Designing a minibinder against a Clostridium metallo-endopeptidase

A tyrosine stands out beside a strip of leucines on the target, an ImmA/IrrE family metallo-endopeptidase from Clostridium. Charged residues fringe this largely helical site. All structures and binding effects here are predictions, drawn from modelled interfaces and not from measurements.

The target: MILKDPVIKKLIKLANKKNMKVKLVDFKAHRGLLKGNRIGIDSKLNIDDLRYTLAHELAHAYLHIDKGDTIRSELHEEYEEQANRTANLIIDLLSLDNNTIDL

The starting 86-residue minibinder: DEEEFELAIEKVPSKIIIKIFKLMLKANKEPKDKKKKKKILKLIKKTGISLEDIIEVFLLFMSLRKVFKKYTIKENVQAAFFLVNQ

Predicted structure:
Amino acid sequence: MILKDPVIKKLIKLANKKNMKVKLVDFKAHRGLLKGNRIGIDSKLNIDDLRYTLAHELAHAYLHIDKGDTIRSELHEEYEEQANRTANLIIDLLSLDNNTIDL
Amino acid sequence: DEEEFELAIEKVPSKIIIKIFKLMLKANKEPKDKKKKKKILKLIKKTGISLEDIIEVFLLFMSLRKVFKKYTIKENVQAAFFLVNQ
């Protein structure tokens, strides 16, 4: 089950520290959605996509919460790119740490 | 917020933590460098701080750098640790 994944468990713990609630939702048009204190992730995603989507939304929660109301559209791509790079770093560190435990 | 930030940076963070965060910034820009990420994990283990806590502080650090651009990496690291401990 998805909740048994050690990387997902740690990402949810990080979200809870930011007072965010993570929910799996059967979305039609979204992979993930951040609104207020809630992170919705498409329940149909495989485990790898779920990890990156959750990390992506979590990065937005930390990095972009004060920017959303006044930012020009050209900065949107920069913020998405930053969220993607940050999500990749978080996932890679959490995944490598789990592999060390296996040894 | 700036007044709270300046109080937060009064203490100097450890050199190993600053090194970790500088490496994490470089790894953020170089996503395919596996060696750098393994070095980061080794250094984190020396601190005795959990990886999850380091990630939380790093995320706050990155957000603070966007707002407090005139302050050094050291100052933003200390502020991030201060905010996590509130």

The binder's second, third and fourth helices cover target Leu14, Tyr62, Leu63 and the hydrophobic face from Leu89 to Leu96. Swapped residues always belong to the binder, and the partners they touch to the target.

1. What comes of glutamine in place of Asn28, tyrosine in place of Lys37, glycine in place of Lys38 and methionine in place of Leu41? Asn28 hydrogen-bonds to Arg85 and Thr86, the others line the leucine strip, and Lys37 also pairs with Asp92. The swaps are predicted to be harmless, and the start remains the running best. Gly38 leaves Leu96, but Tyr37 reaches it and binder Lys34 takes over the salt bridge, so the changes may cancel.

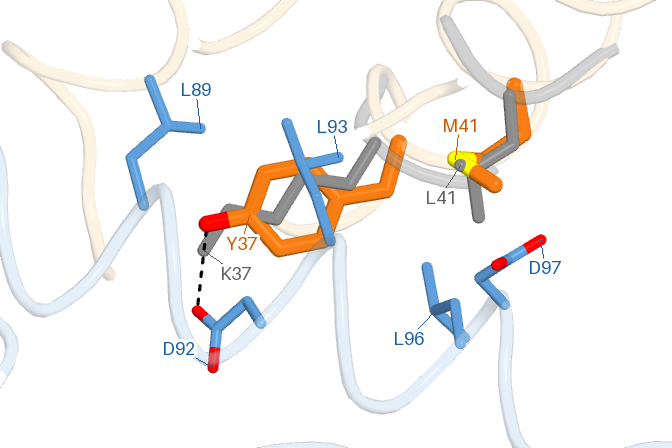
Tyrosine in place of Lys37 and methionine in place of Leu41 near Asp92 and Leu93, with old side chains gray, new ones orange and target residues blue. In every panel, a dashed line is a polar contact in that particular model; the description keeps to bonds found in a majority of the models.

2. What about glutamine in place of Glu56, serine in place of Lys66, proline in place of Lys69 and methionine in place of Phe82? Glu56 pairs with Lys17 and Lys66 hydrogen-bonds to Gln82, while the others lack steady partners. The calculation favors this mutant, which becomes the running best. Ser66 loses its contact, but Gln56 lies against both Lys17 and Tyr62, a fit that may outweigh the lost salt bridge.

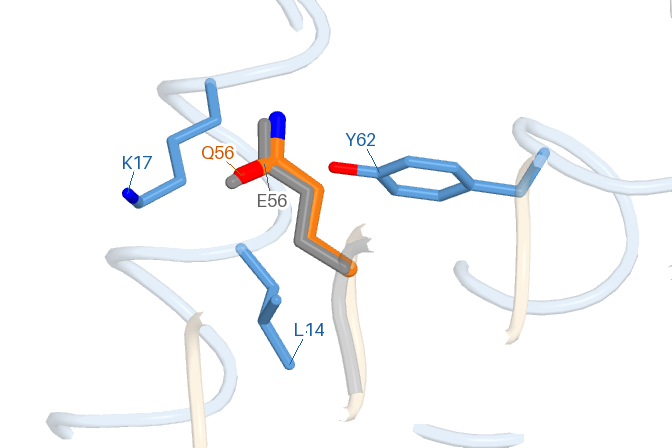
Glutamine in place of Glu56, with target Leu14, Lys17 and Tyr62.

3. How does the binder fare with phenylalanine in place of Ala8, threonine in place of Ile17, alanine in place of Asn28 and glutamate in place of Gln56? Only Asn28, at Arg85, and Gln56, at Lys17 and Tyr62, have steady partners. The predicted effect is negative. Glu56 regains its salt bridge but leaves Tyr62, and Ala28 reaches Leu89 but drops the hydrogen bond to Arg85. Either loss could contribute.

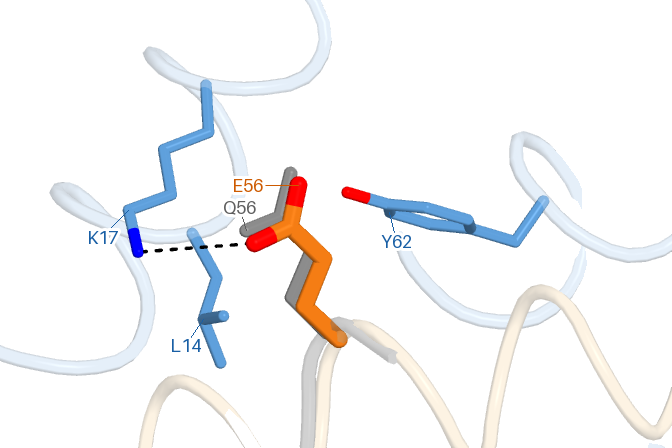
Glutamate in place of Gln56, beside target Lys17 and Tyr62.

4. What follows from leucine in place of Asn28, aspartate in place of Gln56, isoleucine in place of Leu60 and serine in place of Thr72? Asn28 meets Arg85, Gln56 and Leu60 share Tyr62, and Thr72 has no steady partner. Predicted binding is about the same, so the running best stays. Leu28 adds Thr86 and Leu89, and Asp56 hydrogen-bonds to Tyr62, but binder Phe58 leaves Leu89, perhaps offsetting those gains.

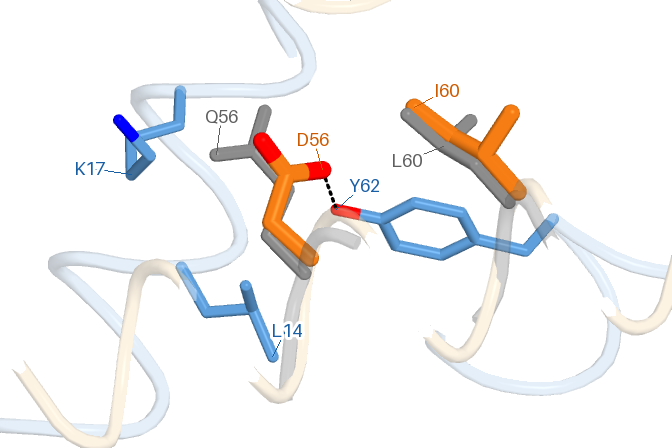
Aspartate in place of Gln56 and isoleucine in place of Leu60, near target Leu14, Lys17 and Tyr62.

5. What if leucine in place of Asn28 comes with glutamate in place of Ser66, lysine in place of Val67 and alanine in place of Val84? Only Asn28 has a steady partner, Arg85. This mutant is predicted to improve binding and becomes the running best. Leu28 spans Arg85, Thr86 and Leu89, while binder Glu66 and Lys67 pair with target Lys67 and Asp66, respectively. Since the previous mutant also carries Leu28, the complementary charges are a plausible source of the gain, though no swap is isolated.

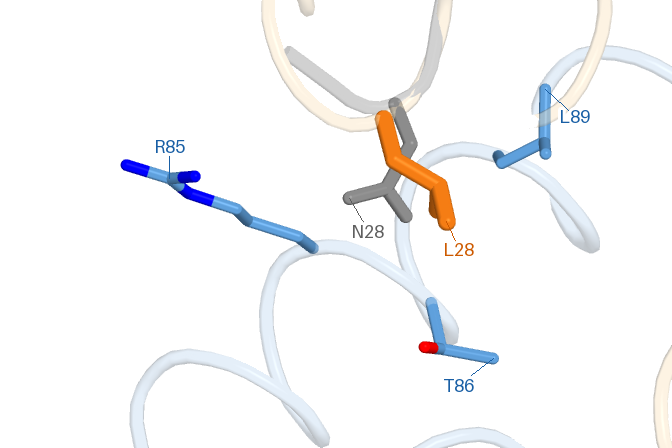
Leucine in place of Asn28, with target Arg85, Thr86 and Leu89.

6. What should we expect from tyrosine in place of both Glu52 and Asp53, valine in place of Ile55 and arginine in place of Glu66? The acids pair with target Lys10, Lys17 and Lys67, and Ile55 nestles among Leu14, Ile90 and Leu94. The mutant is disfavored by the calculation. Those salt bridges vanish and the shorter Val55 keeps only Ile90, losses that Arg66's new hydrogen bonds to Tyr79 and the Leu63 backbone apparently cannot repay.

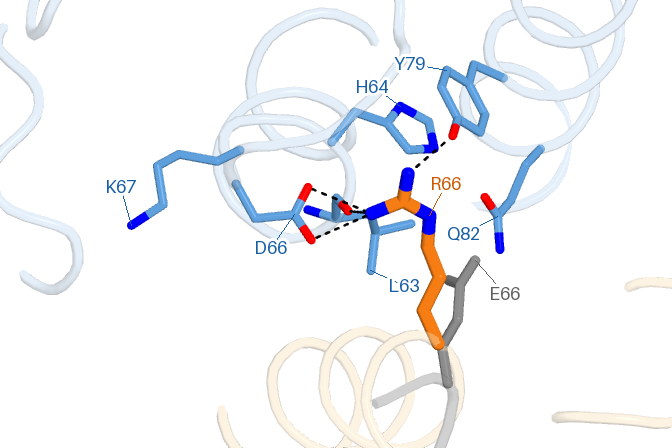
Arginine in place of Glu66, near target Leu63, Lys67 and Tyr79.

7. Where do tyrosine in place of Leu28, aspartate in place of Pro31, leucine in place of Lys45 and tyrosine in place of Leu51 lead? Leu28 covers Arg85, Thr86 and Leu89, Leu51 covers Leu93, Leu94 and Asp97, and the others only graze the target. Together they are predicted to be harmful. Asp31 hydrogen-bonds to Asn88, but Tyr28 leaves Leu89 and Tyr51 leaves Leu93 and Leu94. New polar contacts seem a poor exchange for covering these leucines.

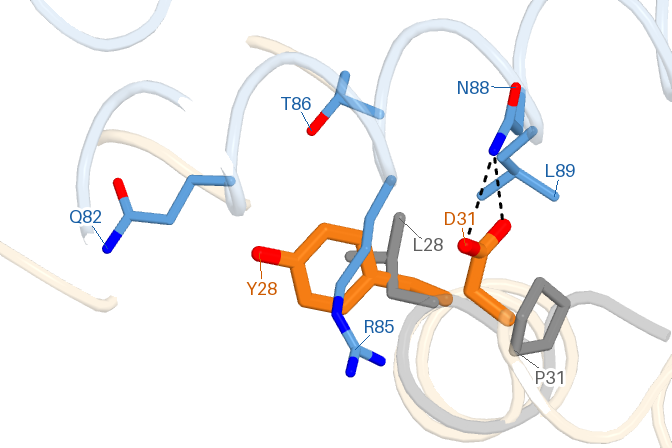
Tyrosine in place of Leu28 and aspartate in place of Pro31, near target Arg85, Asn88 and Leu89.

8. What happens with valine in place of Ala27, asparagine in place of Lys29, alanine in place of Lys37 and isoleucine in place of Leu41? The first two skim the target, Lys37 engages Leu89, Asp92 and Leu93, and Leu41 meets Leu96 and Asp97. The predicted effect is neutral, leaving the running best alone. Ala37 forfeits the salt bridge, but Val27 settles on Leu89 and Ile41 on Leu93, possibly compensating.

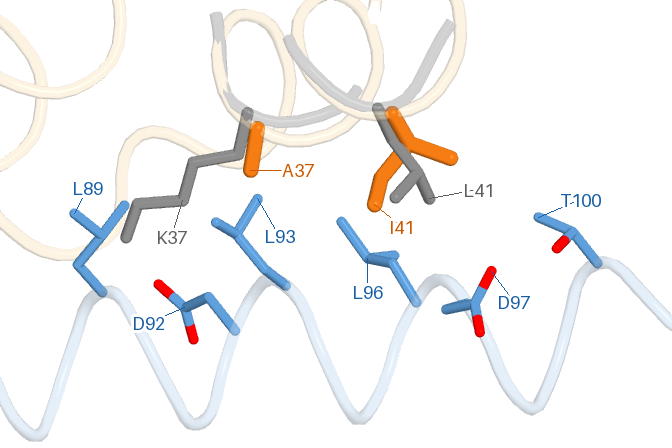
Alanine in place of Lys37 and isoleucine in place of Leu41, with target Asp92, Leu93 and Leu96.

9. How about tyrosine in place of Lys38, arginine in place of Leu41, tryptophan in place of Leu51 and isoleucine in place of Leu59? The first three line the stretch from Leu93 to Asp97, while Leu59 rests on Tyr62 and Ile90. The calculation strongly disfavors this mutant. No reliable arrangement of the complex emerges, so contacts cannot explain the result. Added bulk and charge may disturb the hydrophobic fit.

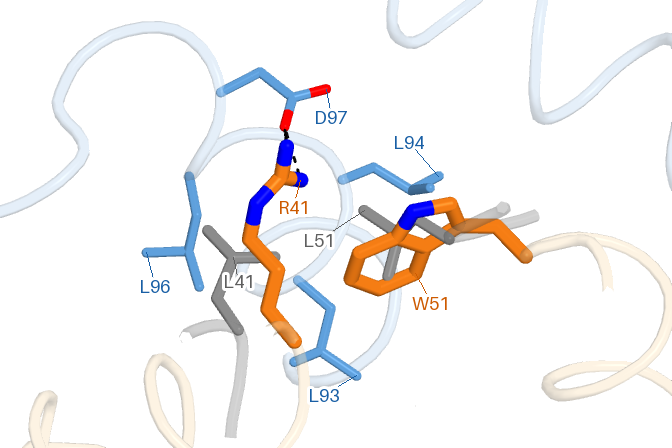
Arginine in place of Leu41 and tryptophan in place of Leu51, with target Leu93, Leu94, Leu96 and Asp97.

10. What do glutamine in place of Ala27, leucine in place of Lys38, valine in place of Leu59 and glutamine in place of Leu60 do? Ala27 brushes Leu89, Lys38 meets Leu96, and both leucines touch Tyr62, with Leu59 also on Ile90. They are predicted to impair binding. Val59 falls short of Ile90 and Gln60 hardly reaches Tyr62, suggesting that nonpolar cover around the tyrosine matters.

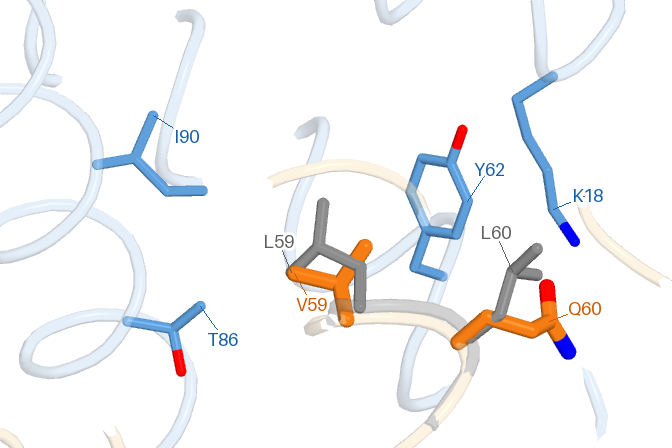
Valine in place of Leu59 and glutamine in place of Leu60, near target Tyr62 and Ile90.

11. What of glutamate in place of both Leu28 and Gln56, with tyrosine in place of both Lys37 and Lys67? Leu28 spans Arg85, Thr86 and Leu89, Gln56 meets Lys17 and Tyr62, and the lysines pair with Asp92 and Asp66. Here the predicted effect is negative. The glutamates gain salt bridges, while the tyrosines reduce existing ones to hydrogen bonds. Glu28 also abandons Thr86 and Leu89, which may add to the cost.

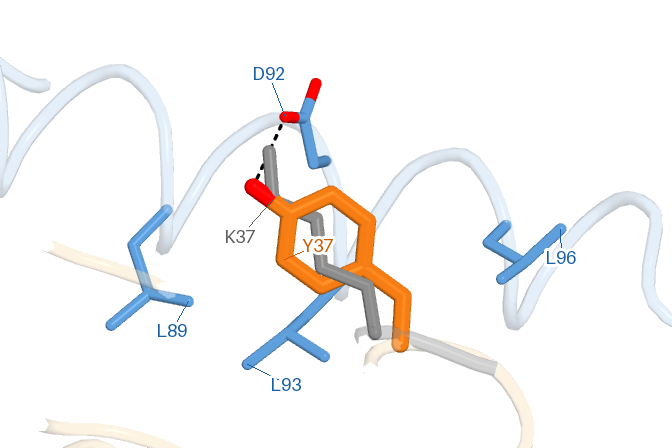
Tyrosine in place of Lys37, beside target Leu89, Asp92 and Leu93.

12. How do asparagine in place of Met24, valine in place of Leu41, glutamate in place of Lys45 and leucine in place of Glu52 play out? Met24 touches Leu89, Leu41 meets Leu96 and Asp97, Lys45 grazes Asp97, and Glu52 pairs with Lys10. The calculation shows no clear preference, and the running best stands. Leu52 lies along Lys10, Lys13 and Leu14, perhaps balancing the lost salt bridge and Glu45's approach to the like-charged Asp97.

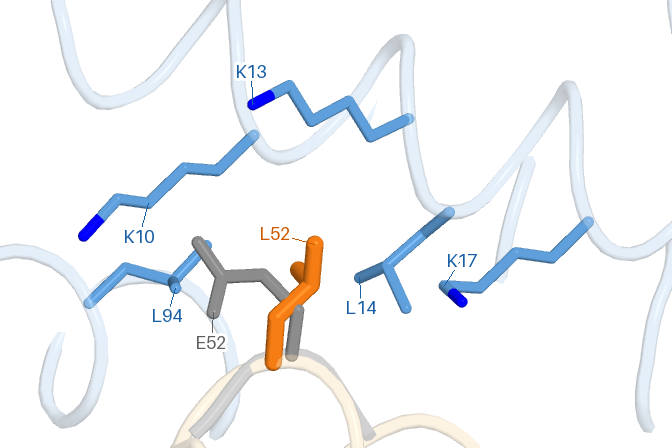
Leucine in place of Glu52, with target Lys10, Lys13 and Leu14.

13. What results from glutamate in place of both Ile40 and Leu41, isoleucine in place of Leu59 and aspartate in place of Glu66? Ile40 and Leu41 cover Leu93 and Leu96, Leu59 meets Tyr62 and Ile90, and Glu66 pairs with target Lys67. The swaps are predicted to be very harmful. The modelled complex is too uncertain to yield contacts, though burying acids against leucines would be expected to cost dearly.

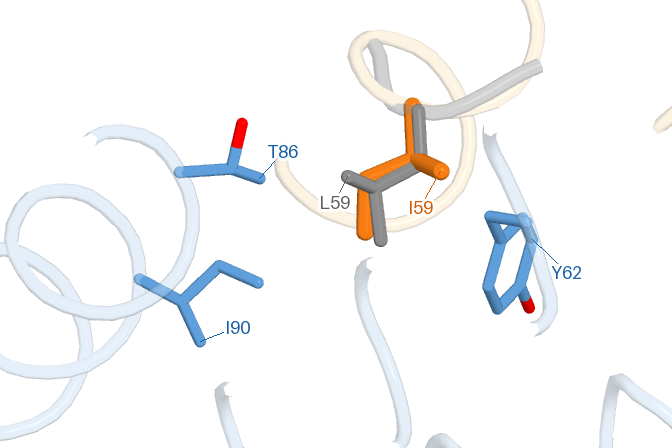
Isoleucine in place of Leu59, with target Tyr62, Thr86 and Ile90.

14. And phenylalanine in place of both Leu28 and Glu52, valine in place of Pro31 and methionine in place of Leu59? Leu28 reaches Leu89, Glu52 pairs with Lys10, Pro31 brushes Asp92, and Leu59 sits on Tyr62 and Ile90. The predicted effect is strongly negative. Phe28 leaves Leu89 and Phe52 leaves Lys10, yet Met59 adds Leu14 and Thr86. The contacts do not readily explain so large a drop.

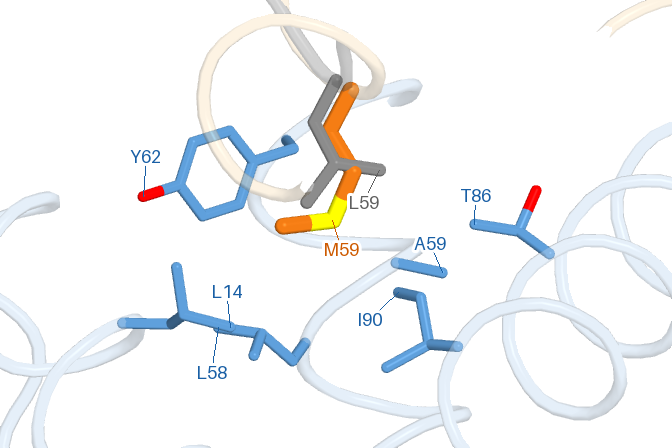
Methionine in place of Leu59, among target Leu14, Tyr62, Thr86 and Ile90.

15. What is the verdict on aspartate in place of Leu28, histidine in place of Leu51, glutamine in place of Glu52 and tryptophan in place of Met62? Their old partners include Leu89, Leu94, Lys10 and Leu63, respectively. This mutant is predicted to impair binding. Asp28 bonds to Arg85 and Thr86, and His51 to Asp97, but both leave the target's leucines. Lost hydrophobic contact again seems a likely cause.

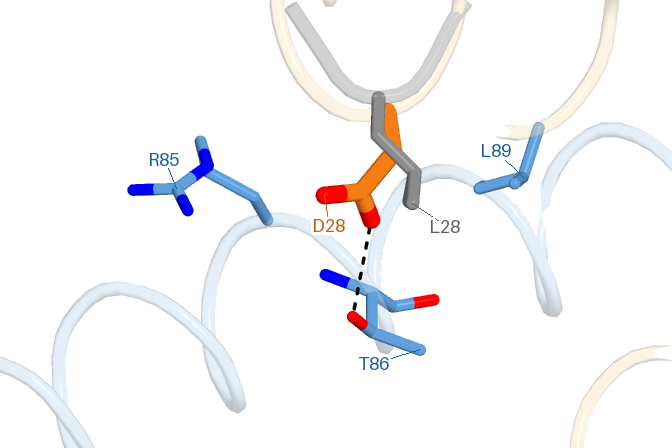
Aspartate in place of Leu28, beside target Arg85, Thr86 and Leu89.

16. What do we get from asparagine in place of Lys22, glutamine in place of Met62, serine in place of Glu66 and leucine in place of Asn76? Only Met62, on Leu63, and Glu66, at target Lys67, make steady contact. The swaps are predicted to be harmless, and the running best is kept. Gln62 still touches Leu63 and Ser66 hydrogen-bonds to target Lys67, so that salt bridge appears dispensable.

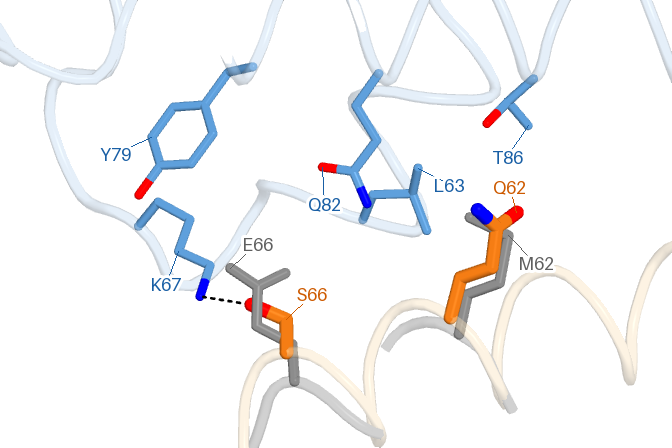
Glutamine in place of Met62 and serine in place of Glu66, near target Leu63 and Lys67.

17. How does the interface respond to tyrosine in place of Leu28, tryptophan in place of Ile55, isoleucine in place of Leu59 and leucine in place of Met62? Leu28 reaches Leu89, Ile55 and Leu59 share Ile90, and Met62 touches Leu63. The mutant is heavily disfavored by the calculation. Trp55 reaches target Leu58 and Ala59, Ile59 shifts off Ile90, and binder Glu52 loses its salt bridge. The large ring may push the helix out of position.

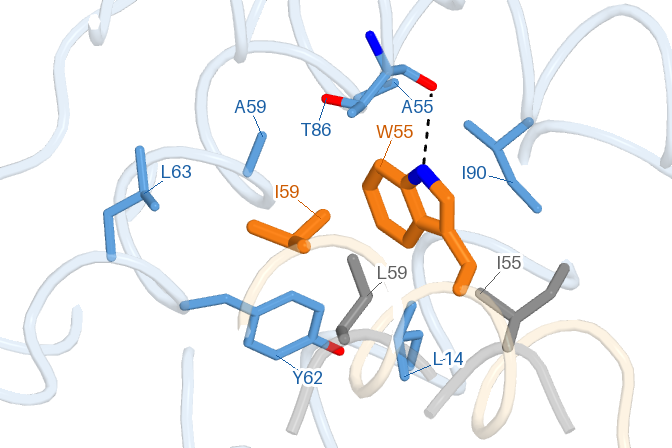
Tryptophan in place of Ile55 and isoleucine in place of Leu59, among target Leu14, Ala59, Tyr62 and Ile90.

The overall best is mutant 5, predicted to bind far better than the start. It carries Leu28, Gln56, Glu66, Lys67, Pro69, Met82 and Ala84.

Its sequence: DEEEFELAIEKVPSKIIIKIFKLMLKALKEPKDKKKKKKILKLIKKTGISLEDIIQVFLLFMSLREKFPKYTIKENVQAAFMLANQ

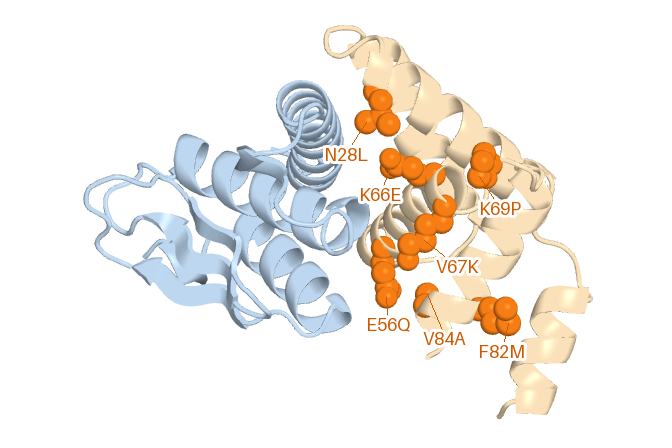
The final complex, with the target pale blue, the binder pale orange and side chains that differ from the start as orange spheres.

What, then, does this target want? Because the swaps come in groups, each lesson is an inference. The predictions favor a core of medium-sized aliphatic side chains: binder Leu51 on Leu93 and Leu94, Ile55 among Leu14, Ile90 and Leu94, and Leu59 on Tyr62 and Ile90. Every mutant that alters one of these is disfavored, and every large drop includes a swap of Leu59.

Around that core, the predictions favor leucine at binder position 28, nonpolar side chains at 40, 41 and 60, glutamine at 56, and lysine at 67 facing target Asp66. Binder positions 37, 52, 62 and 66 each tolerate some change. The predictions argue against aromatic rings at 28, 51 and 55, against charges at 28, 40 and 41, and against giving up cover of the target's leucines for extra polar bonds.